The target is a YHS domain-containing protein from Alphaproteobacteria: MKLYVLITALLGLTLFTPSYAAADEKPIYTSWRNNIAVGGYDTVSFFVGTPQLGKSEFSAQYKGATWHFQTEANRDLFLANPTAFAPQYGGYCAWAIARGKLAKGSPKHWYVENGRLYLNFNDRIRDRWLADKESFIEMADERWPDILE

The starting binder is an antibody Fv: VH: EVQLQESGPSLVKPSQTLSLTCSVTGDSVSSNRGSWIRKFPGNKLEYMGYINYNGSTSYHPSLKSRISITRDTSKNQHYLQLSSVTTEDTATYYCANRKEEYWGEGTLVTVSA VL: DIVLTQSPATLSVTPGDSVSLSCRASQSVDNFLHWYQQKSHESPRLLIKYASQSISGIPSRFSGSGSGTDFTLSINSVETEDFGMYFCQQRYDITKTFGGGTKLEIK

The predicted pose of the binder on its target:
Amino acid sequence: MKLYVLITALLGLTLFTPSYAAADEKPIYTSWRNNIAVGGYDTVSFFVGTPQLGKSEFSAQYKGATWHFQTEANRDLFLANPTAFAPQYGGYCAWAIARGKLAKGSPKHWYVENGRLYLNFNDRIRDRWLADKESFIEMADERWPDILE
Amino acid sequence: EVQLQESGPSLVKPSQTLSLTCSVTGDSVSSNRGSWIRKFPGNKLEYMGYINYNGSTSYHPSLKSRISITRDTSKNQHYLQLSSVTTEDTATYYCANRKEEYWGEGTLVTVSA
Amino acid sequence: DIVLTQSPATLSVTPGDSVSLSCRASQSVDNFLHWYQQKSHESPRLLIKYASQSISGIPSRFSGSGSGTDFTLSINSVETEDFGMYFCQQRYDITKTFGGGTKLEIK
Repeated sequence: MKLYVLITALLGLTLFTPSYAAADEKPIYTSWRNNIAVGGYDTVSFFVGTPQLGKSEFSAQYKGATWHFQTEANRDLFLANPTAFAPQYGGYCAWAIARGKLAKGSPKHWYVENGRLYLNFNDRIRDRWLADKESFIEMADERWPDILE
Repeated sequence: EVQLQESGPSLVKPSQTLSLTCSVTGDSVSSNRGSWIRKFPGNKLEYMGYINYNGSTSYHPSLKSRISITRDTSKNQHYLQLSSVTTEDTATYYCANRKEEYWGEGTLVTVSA
Repeated sequence: DIVLTQSPATLSVTPGDSVSLSCRASQSVDNFLHWYQQKSHESPRLLIKYASQSISGIPSRFSGSGSGTDFTLSINSVETEDFGMYFCQQRYDITKTFGGGTKLEIK
């Protein structure tokens, strides 16, 4: 069960502990400040080997998050088959999912294999993940998406 | 209500390919993992492998050279093929989905000369 | 390969007894350990996932505990419908090995 803390503050501000609700974690990782997937990178661009920032003028909604693309063509490719281009595990850190935890995945620490995009938290974690990736993928596939509950 | 049913031959000769079908109702093979498990005489269970919702497969290493798991999303079915069978492949074969939350009834396959 | 050793092989009890079934892994499987029940002439049924997570529709008298190498399935106040085989399964690696099973039978 996830808890939401409401914070009480002095001088007319109220500080509350968040109450835990029986709500799932977000299926797509986005920072708490915005609802933009993959840090605003064009997720299609990873598959051609040149990750590029998207533009807000070429956007889509998918699984509760906003996705940006560098071109209208890339947005249309994504919309035609989102599962082909979206990162595995919602863009959460692939190593962390395998270990039973949710952590941010960074578009700067990416890897594509067999038509699947993976994100990790940093280079050290990605290298650790790469060193035994078949095992970590199997472990993460066992936990995803159940880990969101 | 999710239901799974195995179908296929109950008798296969050594060196042939065992082919089984899992028919799924109440759930979609394109949304959930489809898997195969077998139970040998003597109550030994073996996880054979799966096809994931995205079409990727994972196979037990001892079977990797002989196994193929495929699916037809329009028929809502997934399939097991096990080539070059021997009498040691005699078992009850189960299909399952949602990471084994739901199981078929199982089908006994005997491999006999 | 990861080997799962279940003990005891057979457990004879009277309805109303509380019991514990053991599963030991030859190496750590973290919490990637599931429990199944298989009654005579039925397919296996998932009871517990990830060592201790409950499954909707499974009676609350079933619970699991443990991590690493030592795991326990507990049944509080065994009922007549609980007799049958119980299997643990590791899902830590691709082999997804099952234990040899424990038979729970009426005394």

H: and L: mark the antibody's heavy and light chains, each numbered sequentially, and unprefixed residues belong to the target. All structures and binding outcomes here come from computation, and none is an experimental measurement.

The site centres on an acidic helical stretch containing Glu138, Met139, Asp141, Glu142 and Arg143, followed by Trp144 and Asp146, with Arg116 on a nearby strand. At the start, H:Arg33, L:Arg91 and L:Lys96 form salt bridges with Glu142, H:Lys99 hydrogen-bonds to the target backbone, and L:Phe32 rests against Met139, Glu142 and Arg143. Each mutant is compared with the parent, the best design up to that point.

## Mutant 1

What do H:Tyr50Lys, H:Asn54Gln and L:Asn31Gln do together?

Predicted affinity falls sharply. In the parent, H:Tyr50 and H:Asn54 in CDR-H2 hydrogen-bond to Glu138 and Arg116, and L:Asn31 in CDR-L1 to Arg143. The longer glutamines may overshoot their partners, but the mutant has no reliable pose to check.

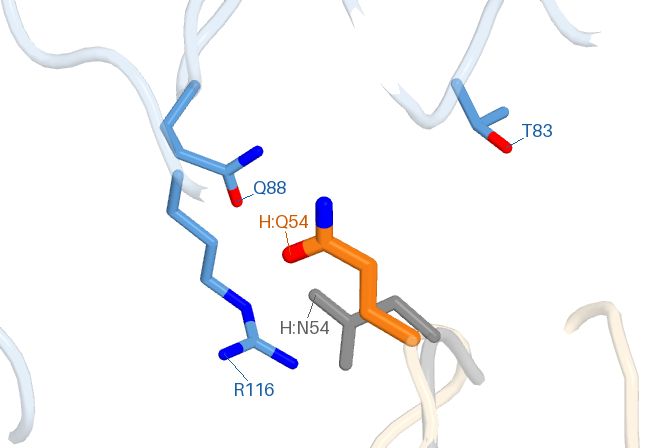
H:Asn54Gln overlaid on the parent's pose near Gln88 and Arg116, with the old side chain gray, the new one orange and target residues blue. In every panel, a dashed line is a polar contact in that particular model; the discussion ignores those that don't recur across predictions.

## Mutant 2

How does the binder fare with H:Lys99Arg, L:Asn31Tyr and L:Arg91Tyr?

It is a much poorer predicted binder, with no dependable pose. In CDR-H3, H:Lys99 bonds to the backbone of Asp141, Glu142 and Trp144, a cluster that may suit its compact tip better than arginine's broad one. The tyrosines also displace L:Asn31 from Arg143 and remove L:Arg91's charge beside Glu142.

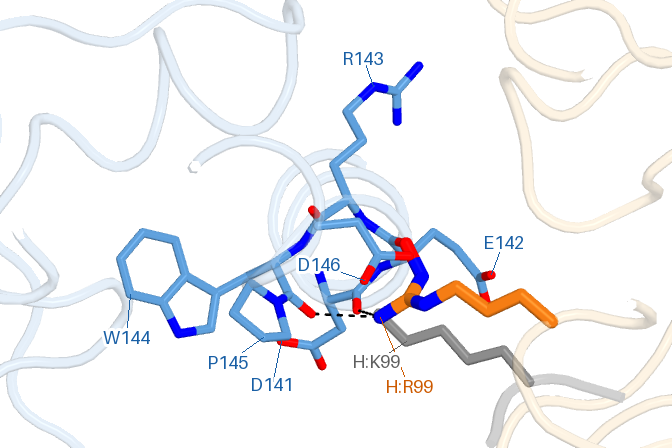
H:Lys99Arg beside Asp141, Glu142, Trp144 and Asp146.

## Mutant 3

What follows from H:Asn52Ser, H:Tyr53Trp and L:Phe32Tyr?

The result is a predicted loss. The two CDR-H2 residues only graze Asp141 and Gln88 in the parent, whereas L:Phe32 lies against the central helix. The mutant's placement is uncertain, so its contacts cannot identify the cause.

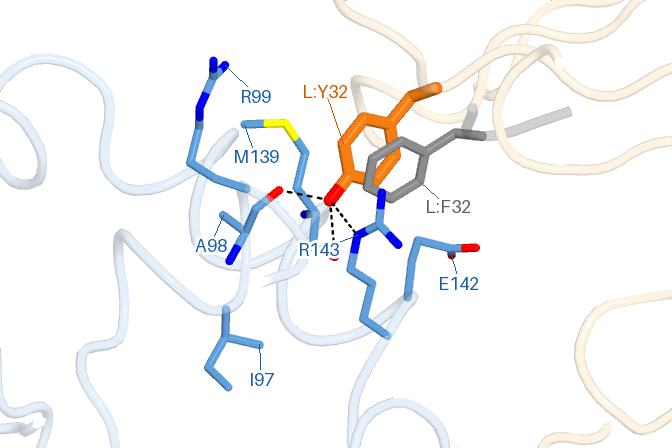
L:Phe32Tyr near Ala98, Met139, Glu142 and Arg143.

## Mutant 4

What happens with H:Asn52His, H:Asn54Glu and L:Asp30Tyr?

The modelled interface deteriorates badly. Glutamate might seem a natural partner for Arg116, which H:Asn54 hydrogen-bonds to, yet no convincing pose emerges. The mutant also enlarges the side chain near Asp141 and removes the acid that pairs with Arg99, so the cause stays open.

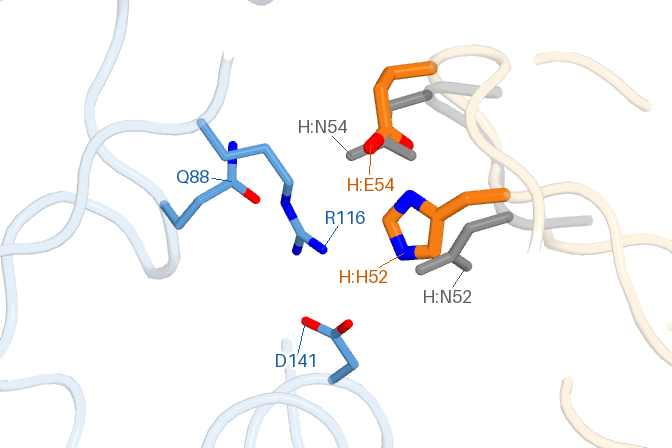
H:Asn54Glu and H:Asn52His near Gln88, Arg116 and Asp141.

## Mutant 5

What is the effect of L:Asp30Gly, L:Tyr50Asp and L:Asp93Tyr?

There is a large predicted loss, and the pose becomes unreliable. L:Tyr50 in CDR-L2 lies against Arg143 and bonds to the Glu142 backbone, and an aspartate there may be repelled by the target's acids. L:Asp30's salt bridge to Arg99 is also removed, while L:Asp93 only skims Glu138 in the parent.

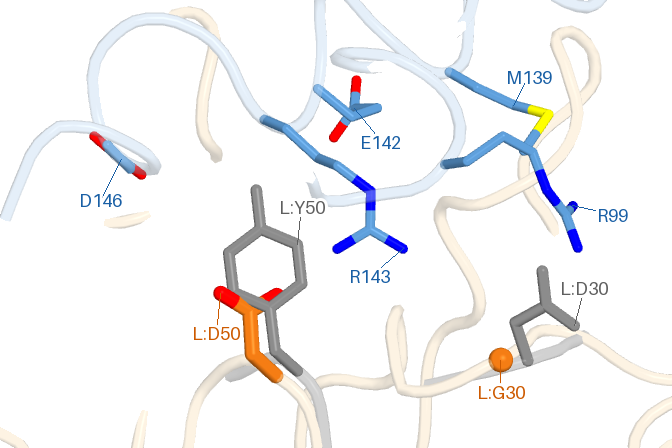
L:Tyr50Asp and L:Asp30Gly overlaid on the parent's pose near Arg99, Glu142 and Arg143.

## Mutant 6

How do H:Arg33Asn and L:Ile94Met change things?

Predicted affinity falls. H:Arg33 in CDR-H1 pairs with Glu142 and bonds to the Asp141 backbone, while the short, neutral asparagine holds neither. The pose shifts, L:Met94 settles against Glu138 and H:Arg98 reaches the Asp141 backbone, but these contacts apparently do not make up the difference.

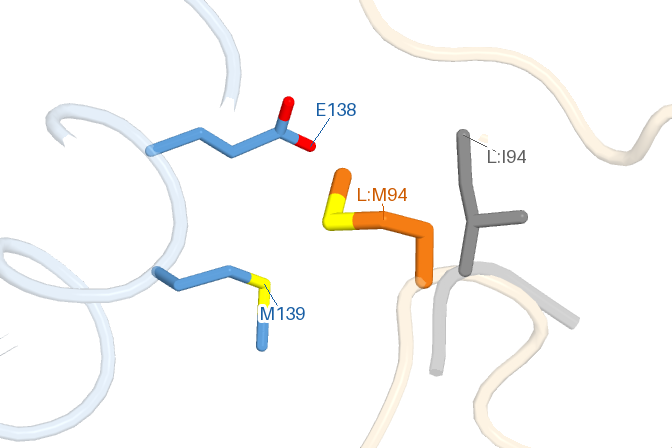
L:Ile94Met near Glu138 and Met139, with the parent overlaid on the new pose.

## Mutant 7

What comes of H:Glu101Arg, L:Phe32Tyr and L:Tyr92Lys?

This is a better predicted binder and becomes the parent. L:Tyr32 keeps a ring against Met139 and Glu142 and adds hydrogen bonds to Arg143 and the backbone of Ala98 and Met139. L:Lys92 preserves the contact with Met139, and H:Lys99 takes over the Asp146 salt bridge from L:Lys49.

H:Arg101 makes no lasting contact, though the added positive charge may suit this acidic site. The tyrosine's bonds probably help, but the same substitution was part of mutant 3's predicted loss, so it cannot take sole credit.

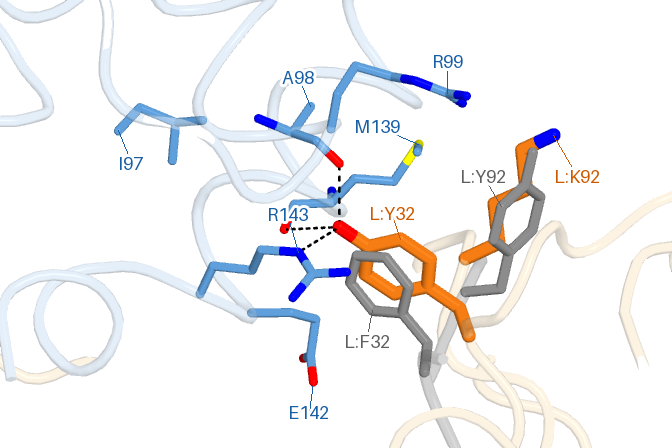
L:Phe32Tyr and L:Tyr92Lys near Ala98, Met139, Glu142 and Arg143.

## Mutant 8

Where do L:Arg91Lys, L:Asp93Trp and L:Ile94Leu, all in CDR-L3, lead?

They give a predicted loss. L:Lys91 still touches Glu142 but lacks arginine's salt bridge, suggesting that geometry matters as well as charge. L:Trp93 finds no steady partner, L:Leu94 contacts Glu138 as isoleucine does, and L:Tyr32 loses its bond to the Met139 backbone.

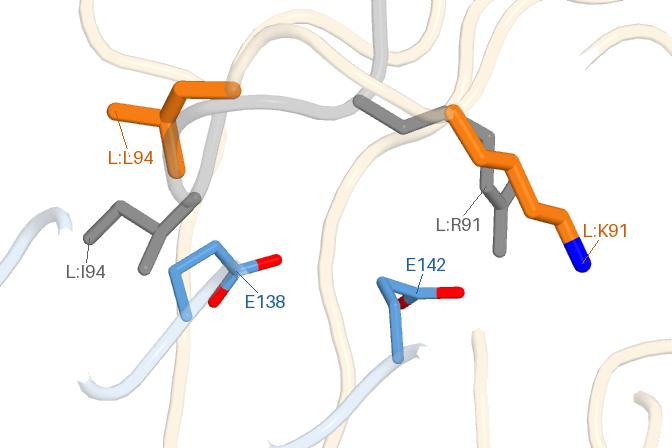
L:Arg91Lys and L:Ile94Leu beside Glu138 and Glu142.

## Mutant 9

What about H:Ser58Thr, L:Tyr32Arg and L:Ile94Glu?

Predicted affinity drops steeply, with no trustworthy pose. Arginine replaces the well-connected L:Tyr32 ring with a positive charge near Arg143, and L:Glu94 puts an acid near Glu138. Either repulsion could contribute, whereas H:Ser58 has only a marginal contact to lose.

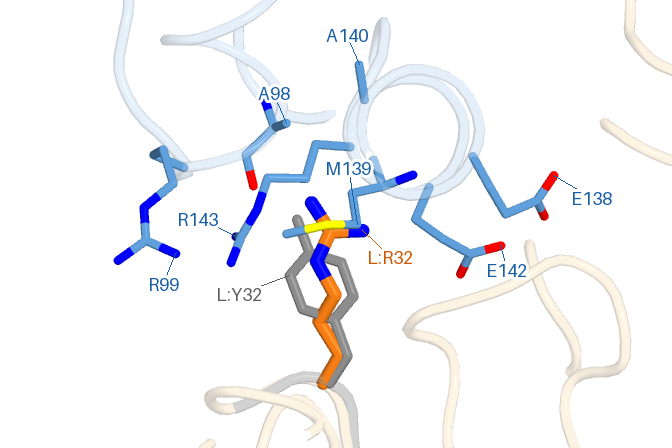
L:Tyr32Arg overlaid on the parent's pose near Ala98, Met139 and Arg143.

## Mutant 10

What do H:Ser56Asp and H:Glu100Asp bring?

The modelled interface improves, and both substitutions carry forward. Where serine only brushes Arg116, H:Asp56 forms a salt bridge, and neighbouring H:Asn54 gains contacts with the same arginine. Position H:100 has no steady contact before or after, so the new charge pair is the likelier explanation.

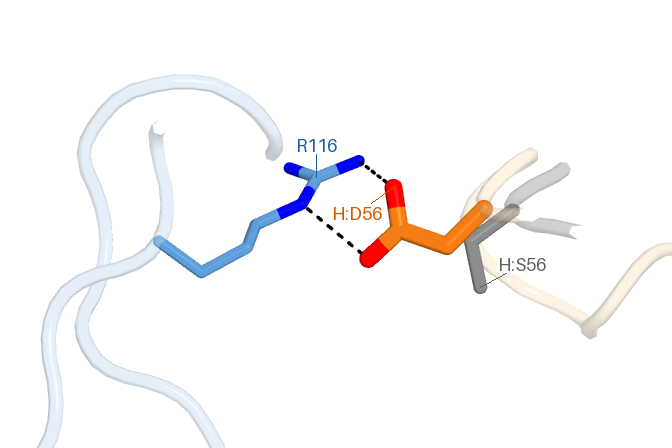
H:Ser56Asp beside Arg116.

## Mutant 11

How does the new parent respond to H:Asn52His, H:Tyr53Val and L:Ile94His?

The mutant is a poorer predicted binder. H:Tyr53 now rests against Trp144, and the smaller valine loses that contact. The histidines stay at the fringes of Asp141 and Glu138, as their predecessors do. The lost packing may contribute, although H:Lys99 and L:Asp30 gain polar contacts.

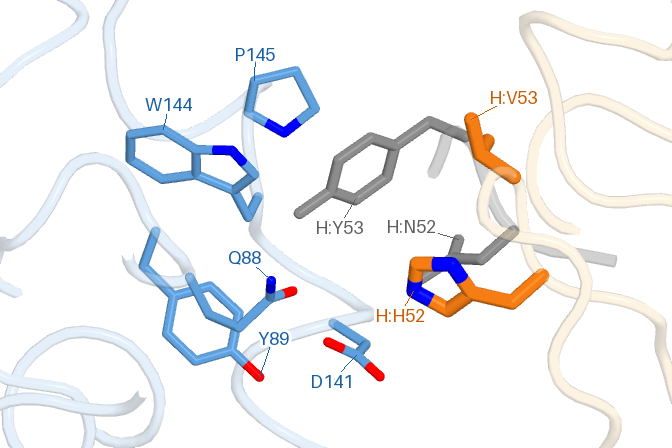
H:Tyr53Val and H:Asn52His near Asp141, Trp144 and Pro145.

## Mutant 12

What results from H:Tyr53His and H:Asp56Asn?

The predicted loss is large, and the pose is unresolved. Neutral asparagine cannot form a salt bridge with Arg116, and histidine offers Trp144 a smaller, more polar ring. Earlier parents hold their pose with neutral H:Ser56, so the missing charge may be only part of the explanation.

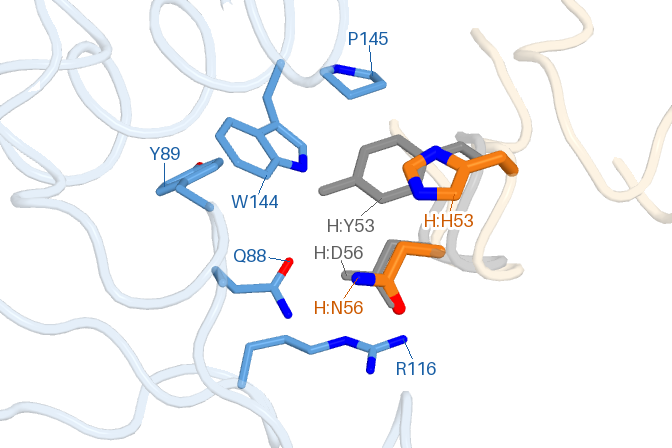
H:Asp56Asn and H:Tyr53His overlaid on the parent's pose near Arg116 and Trp144.

## Mutant 13

How do H:Lys99Arg, L:Asn31Gly and L:Lys92Leu perform?

The modelled interface deteriorates markedly. H:Arg99 keeps the backbone bonds to Glu142 and Trp144 but loses lysine's salt bridge to Asp146. Glycine gives up the hydrogen bond to Arg143, and L:Leu92 retains the Met139 contact without the charge. As in mutant 2, H:Lys99 and L:Asn31 change together, so their roles cannot be separated.

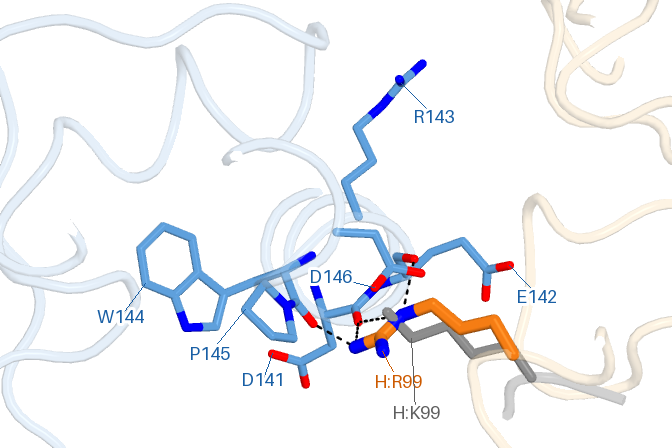
H:Lys99Arg among Glu142, Trp144 and Asp146.

## Mutant 14

What happens when three tyrosines change, through H:Tyr50Val, H:Tyr53Phe and L:Tyr50Met?

Predicted affinity is essentially unchanged, and the parent stays. H:Val50 only grazes Glu138, H:Phe53 leaves Trp144, and L:Met50 lets go of Glu142 and Arg143. The pose shifts, costing hydrogen bonds from L:Asn31 and L:Tyr32. However, H:Arg33 gains a salt bridge to Glu138 and joins H:Asn52 against Asp141, which may compensate.

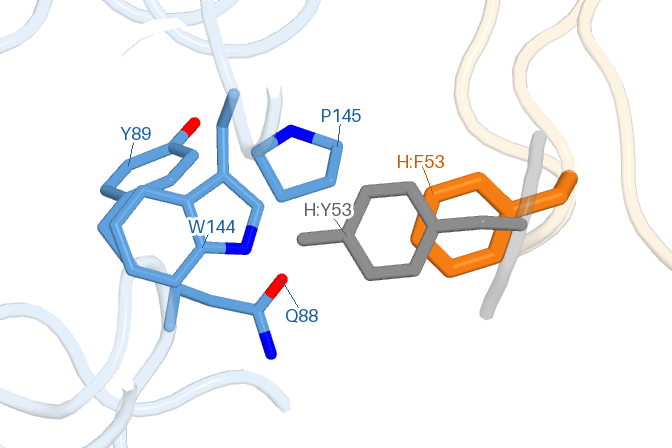
H:Tyr53Phe near Trp144 and Pro145.

## Mutant 15

What do H:Tyr50Trp, L:Tyr32Lys and L:Ile94Val produce?

This is a far poorer predicted binder, without a settled pose. Like arginine earlier, lysine removes L:Tyr32's ring and hydroxyl and brings positive charge near Arg143. Tryptophan may also crowd Glu138, which L:Ile94 scarcely reaches in the parent.

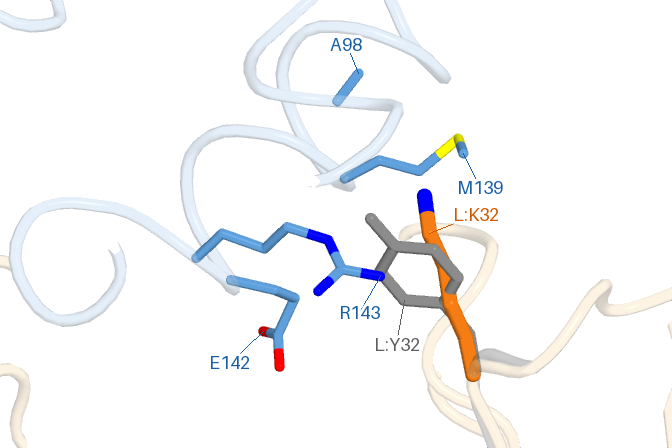
L:Tyr32Lys overlaid on the parent's pose near Ala98, Met139 and Arg143.

## Mutant 16

What is the outcome of L:Asp30Ser, L:Gln53Glu and L:Thr95Gly?

There is a predicted gain, and all three are kept. L:Ser30 gives up a faint contact with Met139, L:Glu53 just reaches Arg143, and position L:95 stays clear of the target. H:Asn54 even loses contacts with Arg116. Attraction between L:Glu53 and Arg143 is plausible, but the contacts do not really explain the result.

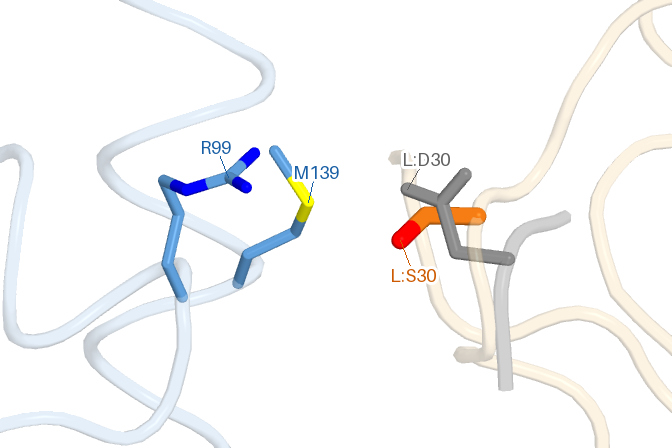
L:Asp30Ser near Arg99 and Met139.

## The resulting design

Mutant 16 is the best overall and a far better predicted binder than the start. It carries H:Ser56Asp, H:Glu100Asp, H:Glu101Arg, L:Asp30Ser, L:Phe32Tyr, L:Gln53Glu, L:Tyr92Lys and L:Thr95Gly.

Its sequence is: VH: EVQLQESGPSLVKPSQTLSLTCSVTGDSVSSNRGSWIRKFPGNKLEYMGYINYNGDTSYHPSLKSRISITRDTSKNQHYLQLSSVTTEDTATYYCANRKDRYWGEGTLVTVSA VL: DIVLTQSPATLSVTPGDSVSLSCRASQSVSNYLHWYQQKSHESPRLLIKYASESISGIPSRFSGSGSGTDFTLSINSVETEDFGMYFCQQRKDIGKTFGGGTKLEIK

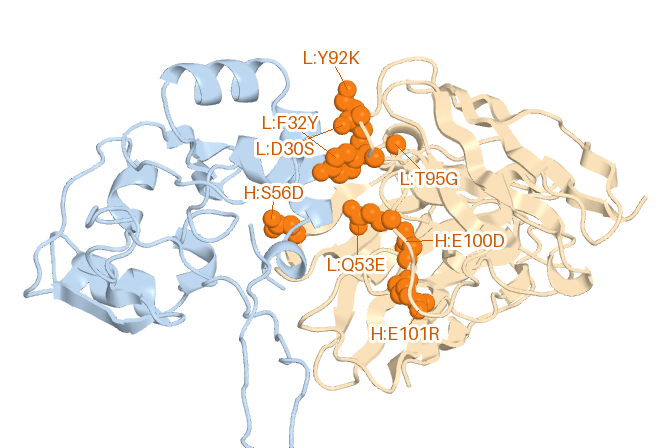
The whole complex, with the target pale blue, the binder pale orange and side chains that differ from the start as orange spheres.

## What the target wants

The predictions favor positive side chains around the acidic helix: H:Arg33 and L:Arg91 at Glu142, L:Lys96 at Glu138 and Glu142, and H:Lys99 at Asp146 and the adjoining backbone. The target's arginines call for different partners, with H:Asp56 pairing with Arg116, and L:Asn31 and L:Tyr32 hydrogen-bonding to Arg143. L:Tyr32 also supplies a ring against Met139 and bonds to the Ala98 and Met139 backbone. Tyrosines at H:50, H:53 and L:50 complete the interface, though a shifted pose manages about equally well without them.

The predictions disfavor mutants that put a positive charge at L:32, an acid at L:50 or L:94, or a neutral residue in place of H:Arg33 or H:Asp56. Even swapping lysine and arginine at H:99 or L:91 accompanies predicted losses. Because every substitution is tested alongside others, these preferences remain inferences.